Student: The target is a glutaredoxin family protein from Bacillaceae: MNIVVYSHSNCIYCNHQKQWMEENNIEFQEKDIKNDQESYMEFLKIKAPGTPFTIIKTKKTEHQIIGFNKEQLTKLLLQPNRMEQ

The starting antibody Fv, numbered sequentially along each chain, is: VH: EVQLVESGGGLVKPGGSLKLSCAASGFIFSRFYMSWVRQSPEKRLEWVAEVNRDGDEKYYPDTLTGRFTISRDNAKNTLYLEMTSLRSEDTAMYYCASGRRHFRYWGQGTLVTVSA VL: DIVMTQSPSSLAVSVGEKVTMSCRSSQSLFYESINVERLAWFQQKPGQSPKMLIYWASKRASGVPDRFTGSGSGTDFTLTISSVQAEDLAVYYCKQSLNGYTFGGGTKLEIK

The predicted pose of the binder on its target:
């Protein structure tokens, strides 16, 4: 499973999503579209509608999540016993 | 119930070697970064090693590089610390801890004493 | 390495009193990427392993009583216990997690 988050530091929802991911022990690659030109060009190429924009790749599937959608991220990334405690 | 149980501590002479184990239960071990943290007799806490989820990336403070090796066996839910060229200043209680950046779960520790 | 300095090294108070202790870092602990301070506080009661009380300078870990408050930013951080209880007898450690991990030397809290 490979997780990429397109974000920037001035995006409040990006910060909230990244904080939520850290609290839940979810590793991801951050792509900073404000300070990294290559990340910005990727963001434009994939035609992402805004930040945060999360791409989750498994061996069989790819999921694209627009915004901090905690419900969808929980379903895709967390198991019930991992969310206990 | 999350449990981390360290073992393998003991008395060892300077220059000797020792391998510590930490048995984990009550959480999905393979999803957590794991660390070793030691506490000296003077009660100072020092991080000594970290390993990523798969065991292929290992991190150490500069002062300990080359003497300690962290490893994990995800099939056995066990974390290890191999210590070599031990010195008296390595005498400490050794804790395993779980979580990257946030040491959320801690064991009770195993005592290592390095003395002639 | 980032040096962490705690003060005072020890103090003694009566039950119900307010306690404040300080932690200073040799460089800013602000992590711009997710807009947090990489500072945590741990409590170690006699005979026990450390327990996380506060992370990101001011966020209480699960189950930590409201009397524990973390504050500060940059290089200066404070742990406050608003009304000390007998069970708060412990050594309190701060820890940075911006670059590796470094603990402060601890503040020992005694109850008169």
């Amino acid at each position: 499973m490979n997780i990429v988050v397109y974000s920037h530091s001035n995006c409040i929802y990006c910060n909230h999503q990244k904080q939520w991911m850290e609290e839940n022990n979810i590793e991801f690659q951050e792509k900073d579209i404000k300070n990294d030109q290559e990340s910005y060009m990727e963001f434009l190429k994939i035609k992402a509608p805004g930040t945060p924009f999360t791409i989750i790749k498994t061996k069989k599937t790819e999921h694209q999540i627009i915004g901090f959608n905690k419900e969808q991220l929980t379903k895709l990334l967390l198991q019930p016993n991992r969310m206990e405690q | 119930e999350v449990q981390l149980v360290e073992s393998g501590g003991g008395l060892v002479k300077p220059g000797g070697s020792l391998k510590l184990s930490c048995a984990a239960s009550g959480f999905i071990f393979s999803r957590f970064y794991m660390s070793w943290v030691r506490q000296s007799p003077e009660k100072r806490l020092e991080w000594v090693a970290e390993v990523n989820r798969d065991g292929d990336e290992k991190y150490y403070p500069d002062t300990l590089t080359g003497r300690f090796t962290i490893s994990r066996d995800n099939a056995k839910n066990t974390l290890y610390l191999e210590m070599t060229s031990l010195r008296s200043e390595d005498t400490a209680m050794y804790y395993c801890a779980s979580g990257r950046r946030h040491f959320r779960y801690w064991g009770q520790g195993t005592l290592v004493t390095v003395s002639a | 390495d980032i040096v962490m300095t705690q003060s005072p090294s020890s103090l003694a108070v009566s039950v119900g009193e307010k306690v404040t202790m300080s932690c200073r870092s040799s460089q800013s602990l602000f992590y711009e990427s997710i807009n947090v301070e990489r500072l945590a506080w741990f409590q170690q009661k006699p005979g026990q392993s450390p327990k996380m009380l506060i992370y990101w300078a001011s966020k209480r870990a699960s189950g930590v009583p409201d009397r524990f408050t973390g504050s500060g930013s940059g290089t200066d951080f404070t742990l406050t216990i608003s009304s000390v209880q007998a069970e708060d007898l412990a050594v309190y450690y701060c820890k940075q997690s911006l670059n590796g991990y470094t603990f402060g030397g601890g503040t020992k809290l005694e109850i008169k």

Tutor: All structures and effects on binding here are computed, with nothing measured.

Student: What do heavy-chain H102K and light-chain W56L do together?

Tutor: The mutant scores far below the starting design. Both original residues hydrogen-bond to target E22, and the tryptophan also lies against Q19 and E23. Losing these rings may be costly, but their effects cannot be separated.

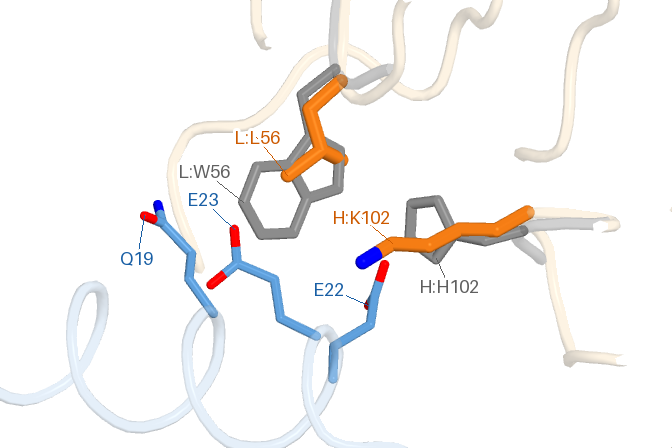
Heavy-chain H102K and light-chain W56L overlaid on the earlier pose, with old side chains gray, new ones orange, and target Q19, E22 and E23 blue. Dashes in these pictures mark polar contacts in a single prediction; the text follows the consensus of the predictions, so the two can differ.

Student: What about light-chain Y55R?

Tutor: Predicted affinity decreases sharply. This framework tyrosine rests against target E23 and hydrogen-bonds to it. Arginine offers a complementary charge yet yields no reliable pose, suggesting that the ring's fit matters more.

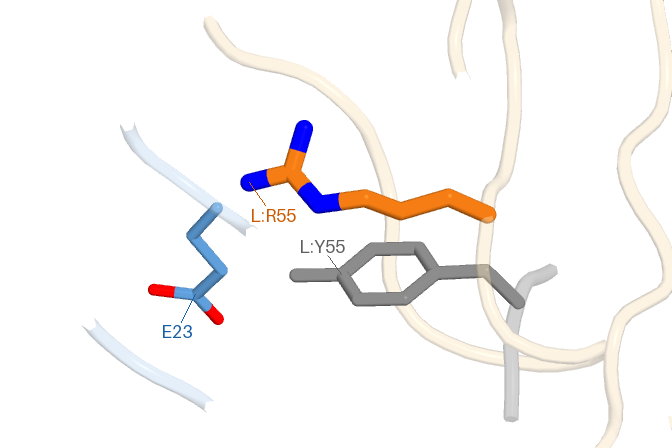
Light-chain Y55R beside target E23.

Student: And heavy-chain R53P with light-chain I34A?

Tutor: The pair is computed to be strongly unfavorable. The arginine contacts target E27, and the isoleucine covers K18 and Q19. Proline could distort its loop, or alanine could leave a gap.

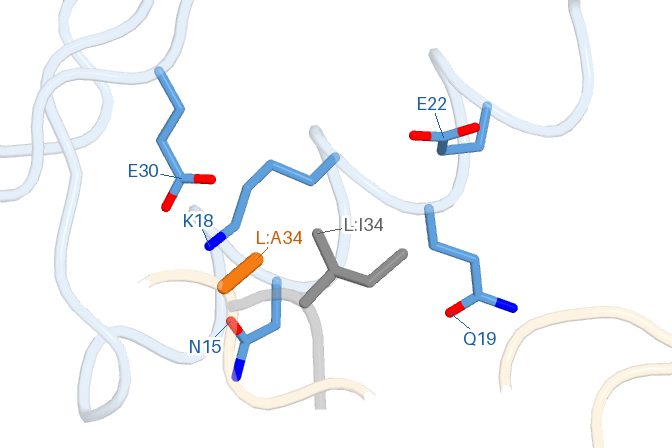
Light-chain I34A near target K18 and Q19.

Student: How does heavy-chain Y105G with light-chain W56F fare?

Tutor: It scores about level with the start, which remains the running best. Glycine gives up only a glancing contact with target Q85. Phenylalanine loses the E22 hydrogen bond and E23 contact but still meets Q19 and E22, so an aromatic ring may suffice there.

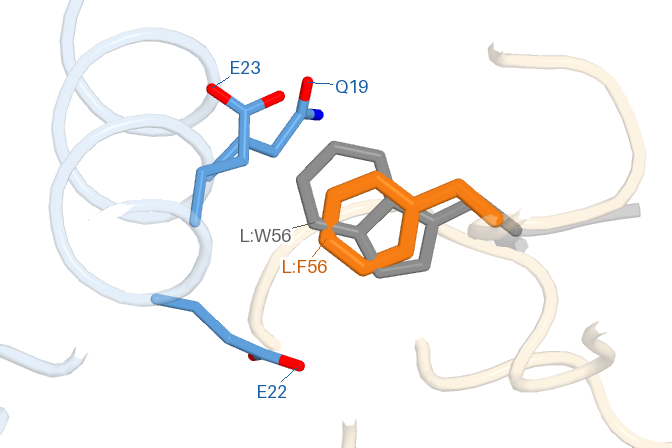
Light-chain W56F with target Q19, E22 and E23.

Student: What of heavy-chain Y105R plus light-chain N35D?

Tutor: Predicted affinity decreases greatly. The tyrosine only grazes target Q85, while the asparagine sits against N15. The mutant cannot be placed reliably, and the old contacts do not reveal the cause.

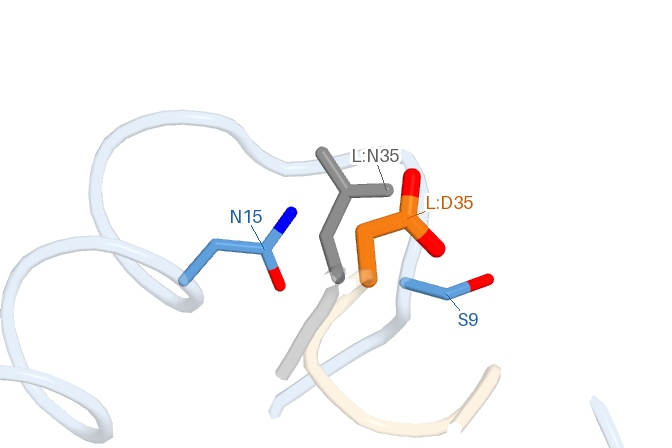
Light-chain N35D overlaid on the earlier pose near target S9 and N15.

Student: What happens with light-chain I34Y?

Tutor: Predicted affinity increases, making this the running best. In the first light-chain binding loop, tyrosine keeps isoleucine's packing against target K18 and Q19 and its backbone hydrogen bond to Q19. It also reaches F28 and E22, hydrogen-bonding to the latter. A larger ring with a polar tip seems to suit this partly charged surface.

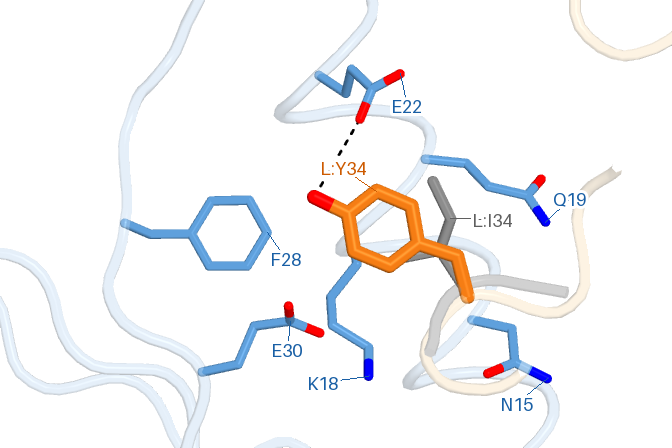
Light-chain I34Y among target K18, Q19, E22 and F28.

Student: And light-chain Y31W?

Tutor: It scores far below the running best. The tyrosine hydrogen-bonds to target E30. Tryptophan is bulkier and lacks the hydroxyl, and either difference could matter.

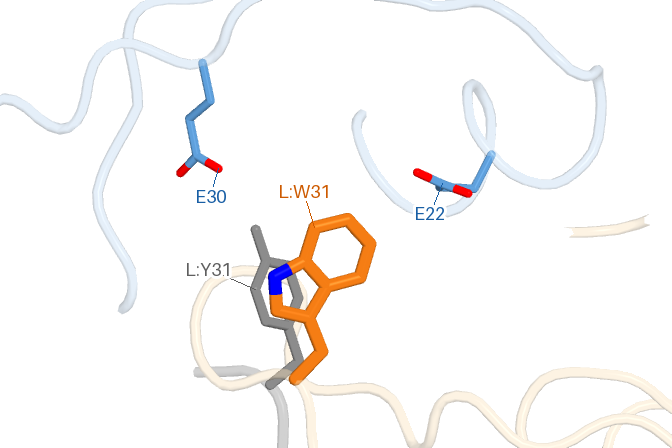
Light-chain Y31W near target E22 and E30.

Student: What about heavy-chain R31N with heavy-chain G99D?

Tutor: Together they are computed to be very unfavorable. Asparagine keeps the backbone hydrogen bond to target N25 but loses arginine's salt bridge to E84. The aspartate brushes N25, whose backbone gains a hydrogen bond from heavy-chain R53. The lost charge pair may contribute, though neither substitution is isolated.

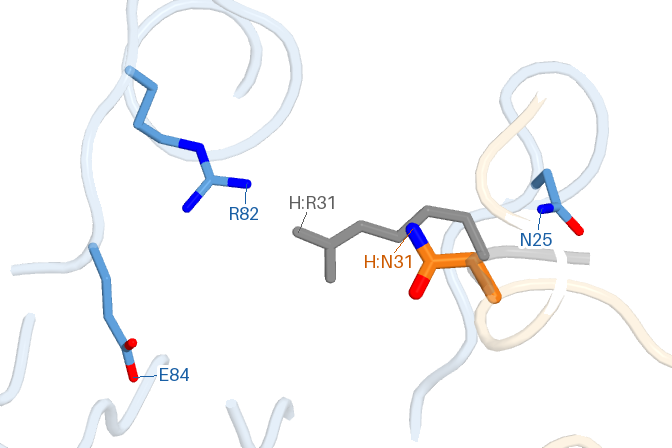
Heavy-chain R31N with target N25, R82 and E84.

Student: How does heavy-chain R101L do?

Tutor: There is a large decrease in predicted affinity. This arginine, in the third heavy-chain binding loop, forms a salt bridge with target E22. Leucine cannot pair with a carboxylate, which probably explains the loss.

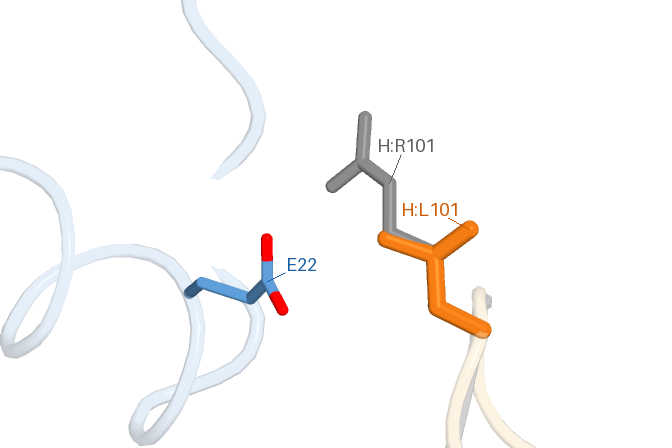
Heavy-chain R101L overlaid on the earlier pose beside target E22.

Student: And heavy-chain Y33M?

Tutor: Predicted affinity is essentially unchanged, and the tyrosine stays. Methionine lies against target E27 as the ring does, apparently an adequate substitute. Heavy-chain R100 gains a backbone hydrogen bond to target N25 without evident benefit.

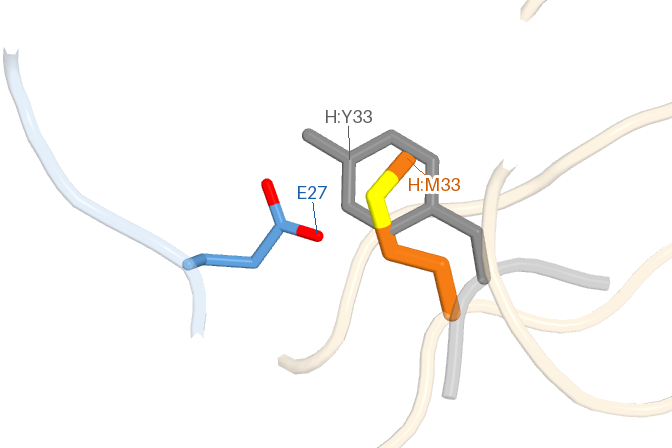
Heavy-chain Y33M beside target E27.

Student: What do heavy-chain R31K and R104E do together?

Tutor: This mutant scores far below the running best. Heavy-chain R31 engages target N25 and E84, while heavy-chain R104 hydrogen-bonds to the backbone of target E23. Glutamate cannot donate that bond and may be repelled, though lysine's shorter reach could also matter.

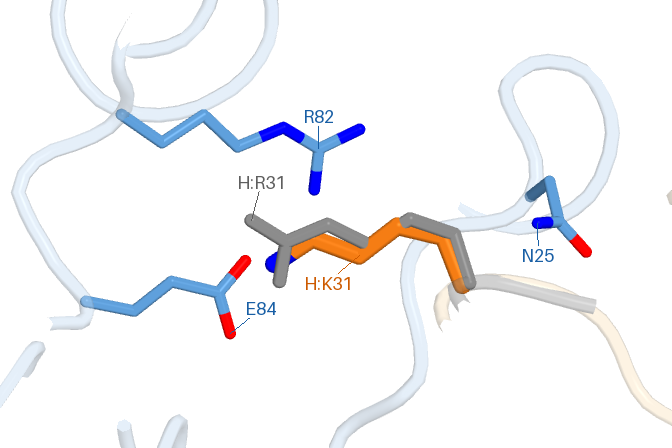
Heavy-chain R31K overlaid on the earlier pose near target N25 and E84.

Student: What about light-chain R38H?

Tutor: The substitution is computed to be highly unfavorable. Histidine, shorter and mostly neutral, trades a salt bridge with target E22 for a faint contact. Heavy-chain R53 and R100 also lose their contacts with target E27, suggesting that the interface shifts.

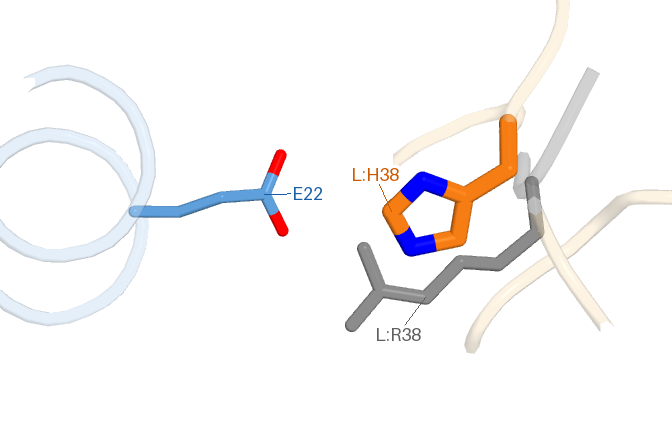
Light-chain R38H beside target E22.

Student: And heavy-chain G99D with light-chain N35K?

Tutor: This mutant scores above the running best and replaces it. The aspartate skims target N25, where glycine has no steady contact. Lysine keeps asparagine's faint contacts with N15 and Q19 and extends toward S9 and N10.

Elsewhere, target E27 switches its salt bridge from heavy-chain R100 to R53 and gains a hydrogen bond from heavy-chain Y33. Heavy-chain R53 also bonds to the backbone of target N25. The benefit may therefore be indirect, and neither substitution can take sole credit.

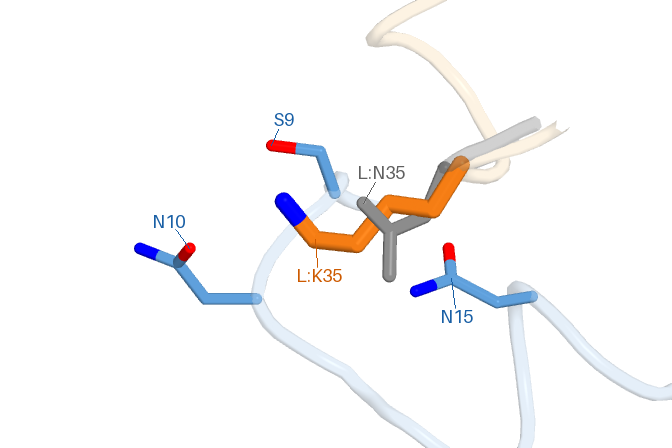
Light-chain N35K near target S9, N10 and N15.

Student: How does light-chain V36G fare?

Tutor: Predicted affinity decreases steeply. Valine sits against target Q19; glycine removes that side chain and may loosen the loop carrying light-chain Y34.

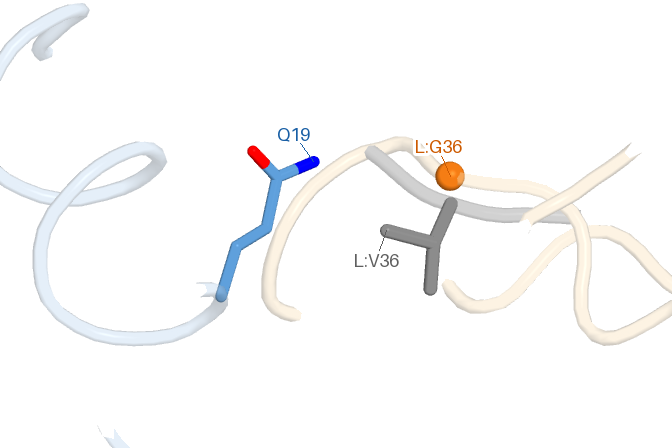
Light-chain V36G beside target Q19.

Student: What of heavy-chain D99Q plus light-chain K59G?

Tutor: The combination is computed to be strongly unfavorable. The aspartate only grazes target N25, whereas the lysine forms a salt bridge with E23. Removing that bridge is a plausible cause, but glutamine may contribute.

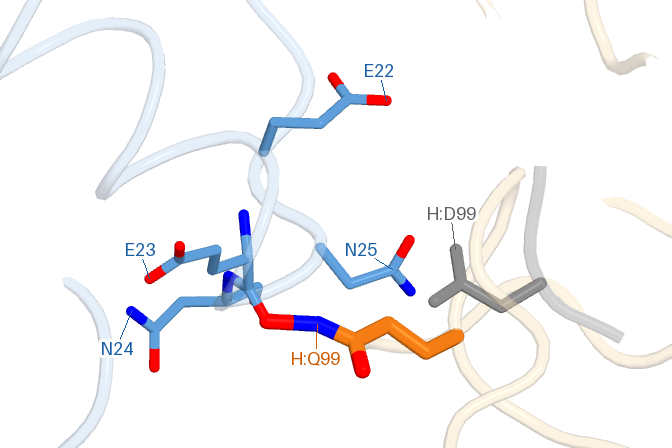
Heavy-chain D99Q near target E22, E23, N24 and N25.

Student: And light-chain Y34F with light-chain R38E?

Tutor: It scores far below the running best. Both original residues engage target E22. Phenylalanine lacks the hydrogen-bonding hydroxyl, and glutamate puts a like charge in place of a salt-bridge partner. Repulsion seems likely, though there is no dependable pose to show it.

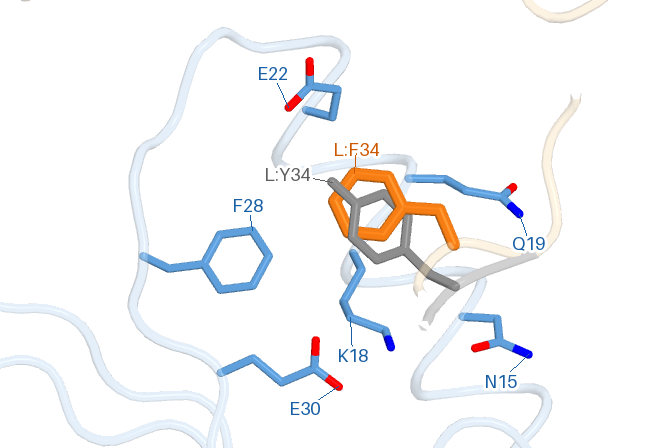
Light-chain Y34F among target K18, Q19, E22 and F28.

Student: What happens with light-chain Y31L?

Tutor: Predicted affinity decreases greatly. The tyrosine now only brushes target E30, so its contacts do not explain this. Since tryptophan also fares poorly, tyrosine may help shape the loop.

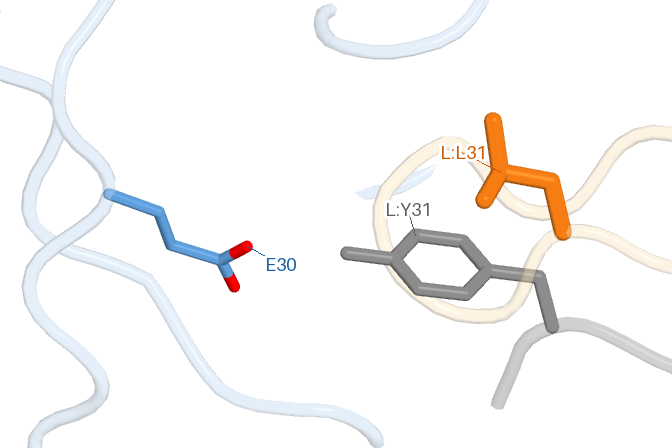
Light-chain Y31L beside target E30.

Student: Which design is best overall?

Tutor: The one carrying heavy-chain G99D and light-chain I34Y and N35K. It scores far above the start, with moderate confidence in its predicted interface: VH: EVQLVESGGGLVKPGGSLKLSCAASGFIFSRFYMSWVRQSPEKRLEWVAEVNRDGDEKYYPDTLTGRFTISRDNAKNTLYLEMTSLRSEDTAMYYCASDRRHFRYWGQGTLVTVSA VL: DIVMTQSPSSLAVSVGEKVTMSCRSSQSLFYESYKVERLAWFQQKPGQSPKMLIYWASKRASGVPDRFTGSGSGTDFTLTISSVQAEDLAVYYCKQSLNGYTFGGGTKLEIK

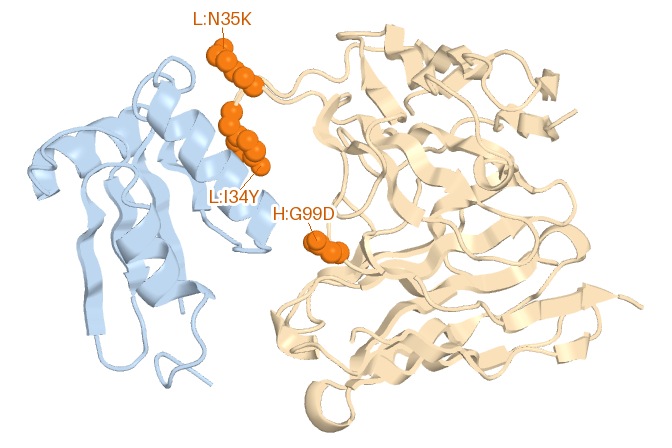
The final complex, with the target pale blue, the binder pale orange and the substituted side chains as orange spheres.

Student: What does this target want from a binder?

Tutor: The predictions favor positive charges and aromatic rings around its acidic helix residues, E22 and E23. Target E22 pairs with heavy-chain R101 and light-chain R38, and takes hydrogen bonds from heavy-chain H102 and light-chain Y34 and W56. Target E23 is held by light-chain Y55 and K59 and, through its backbone, heavy-chain R104. Nearby, light-chain S33 bonds to target K18 and E30, while heavy-chain R31, F32, Y33 and R53 cover the target loop at N25 and E27.

They also favor tyrosine at light-chain 31 and 34, valine at light-chain 36, and heavy-chain D99 together with light-chain K35. Methionine at heavy-chain 33 appears tolerated, as does phenylalanine at light-chain 56, though that is seen only in a pair. They argue against removing the arginines facing target E22, trading light-chain Y55's ring for a charge, or stripping away the packing against target Q19.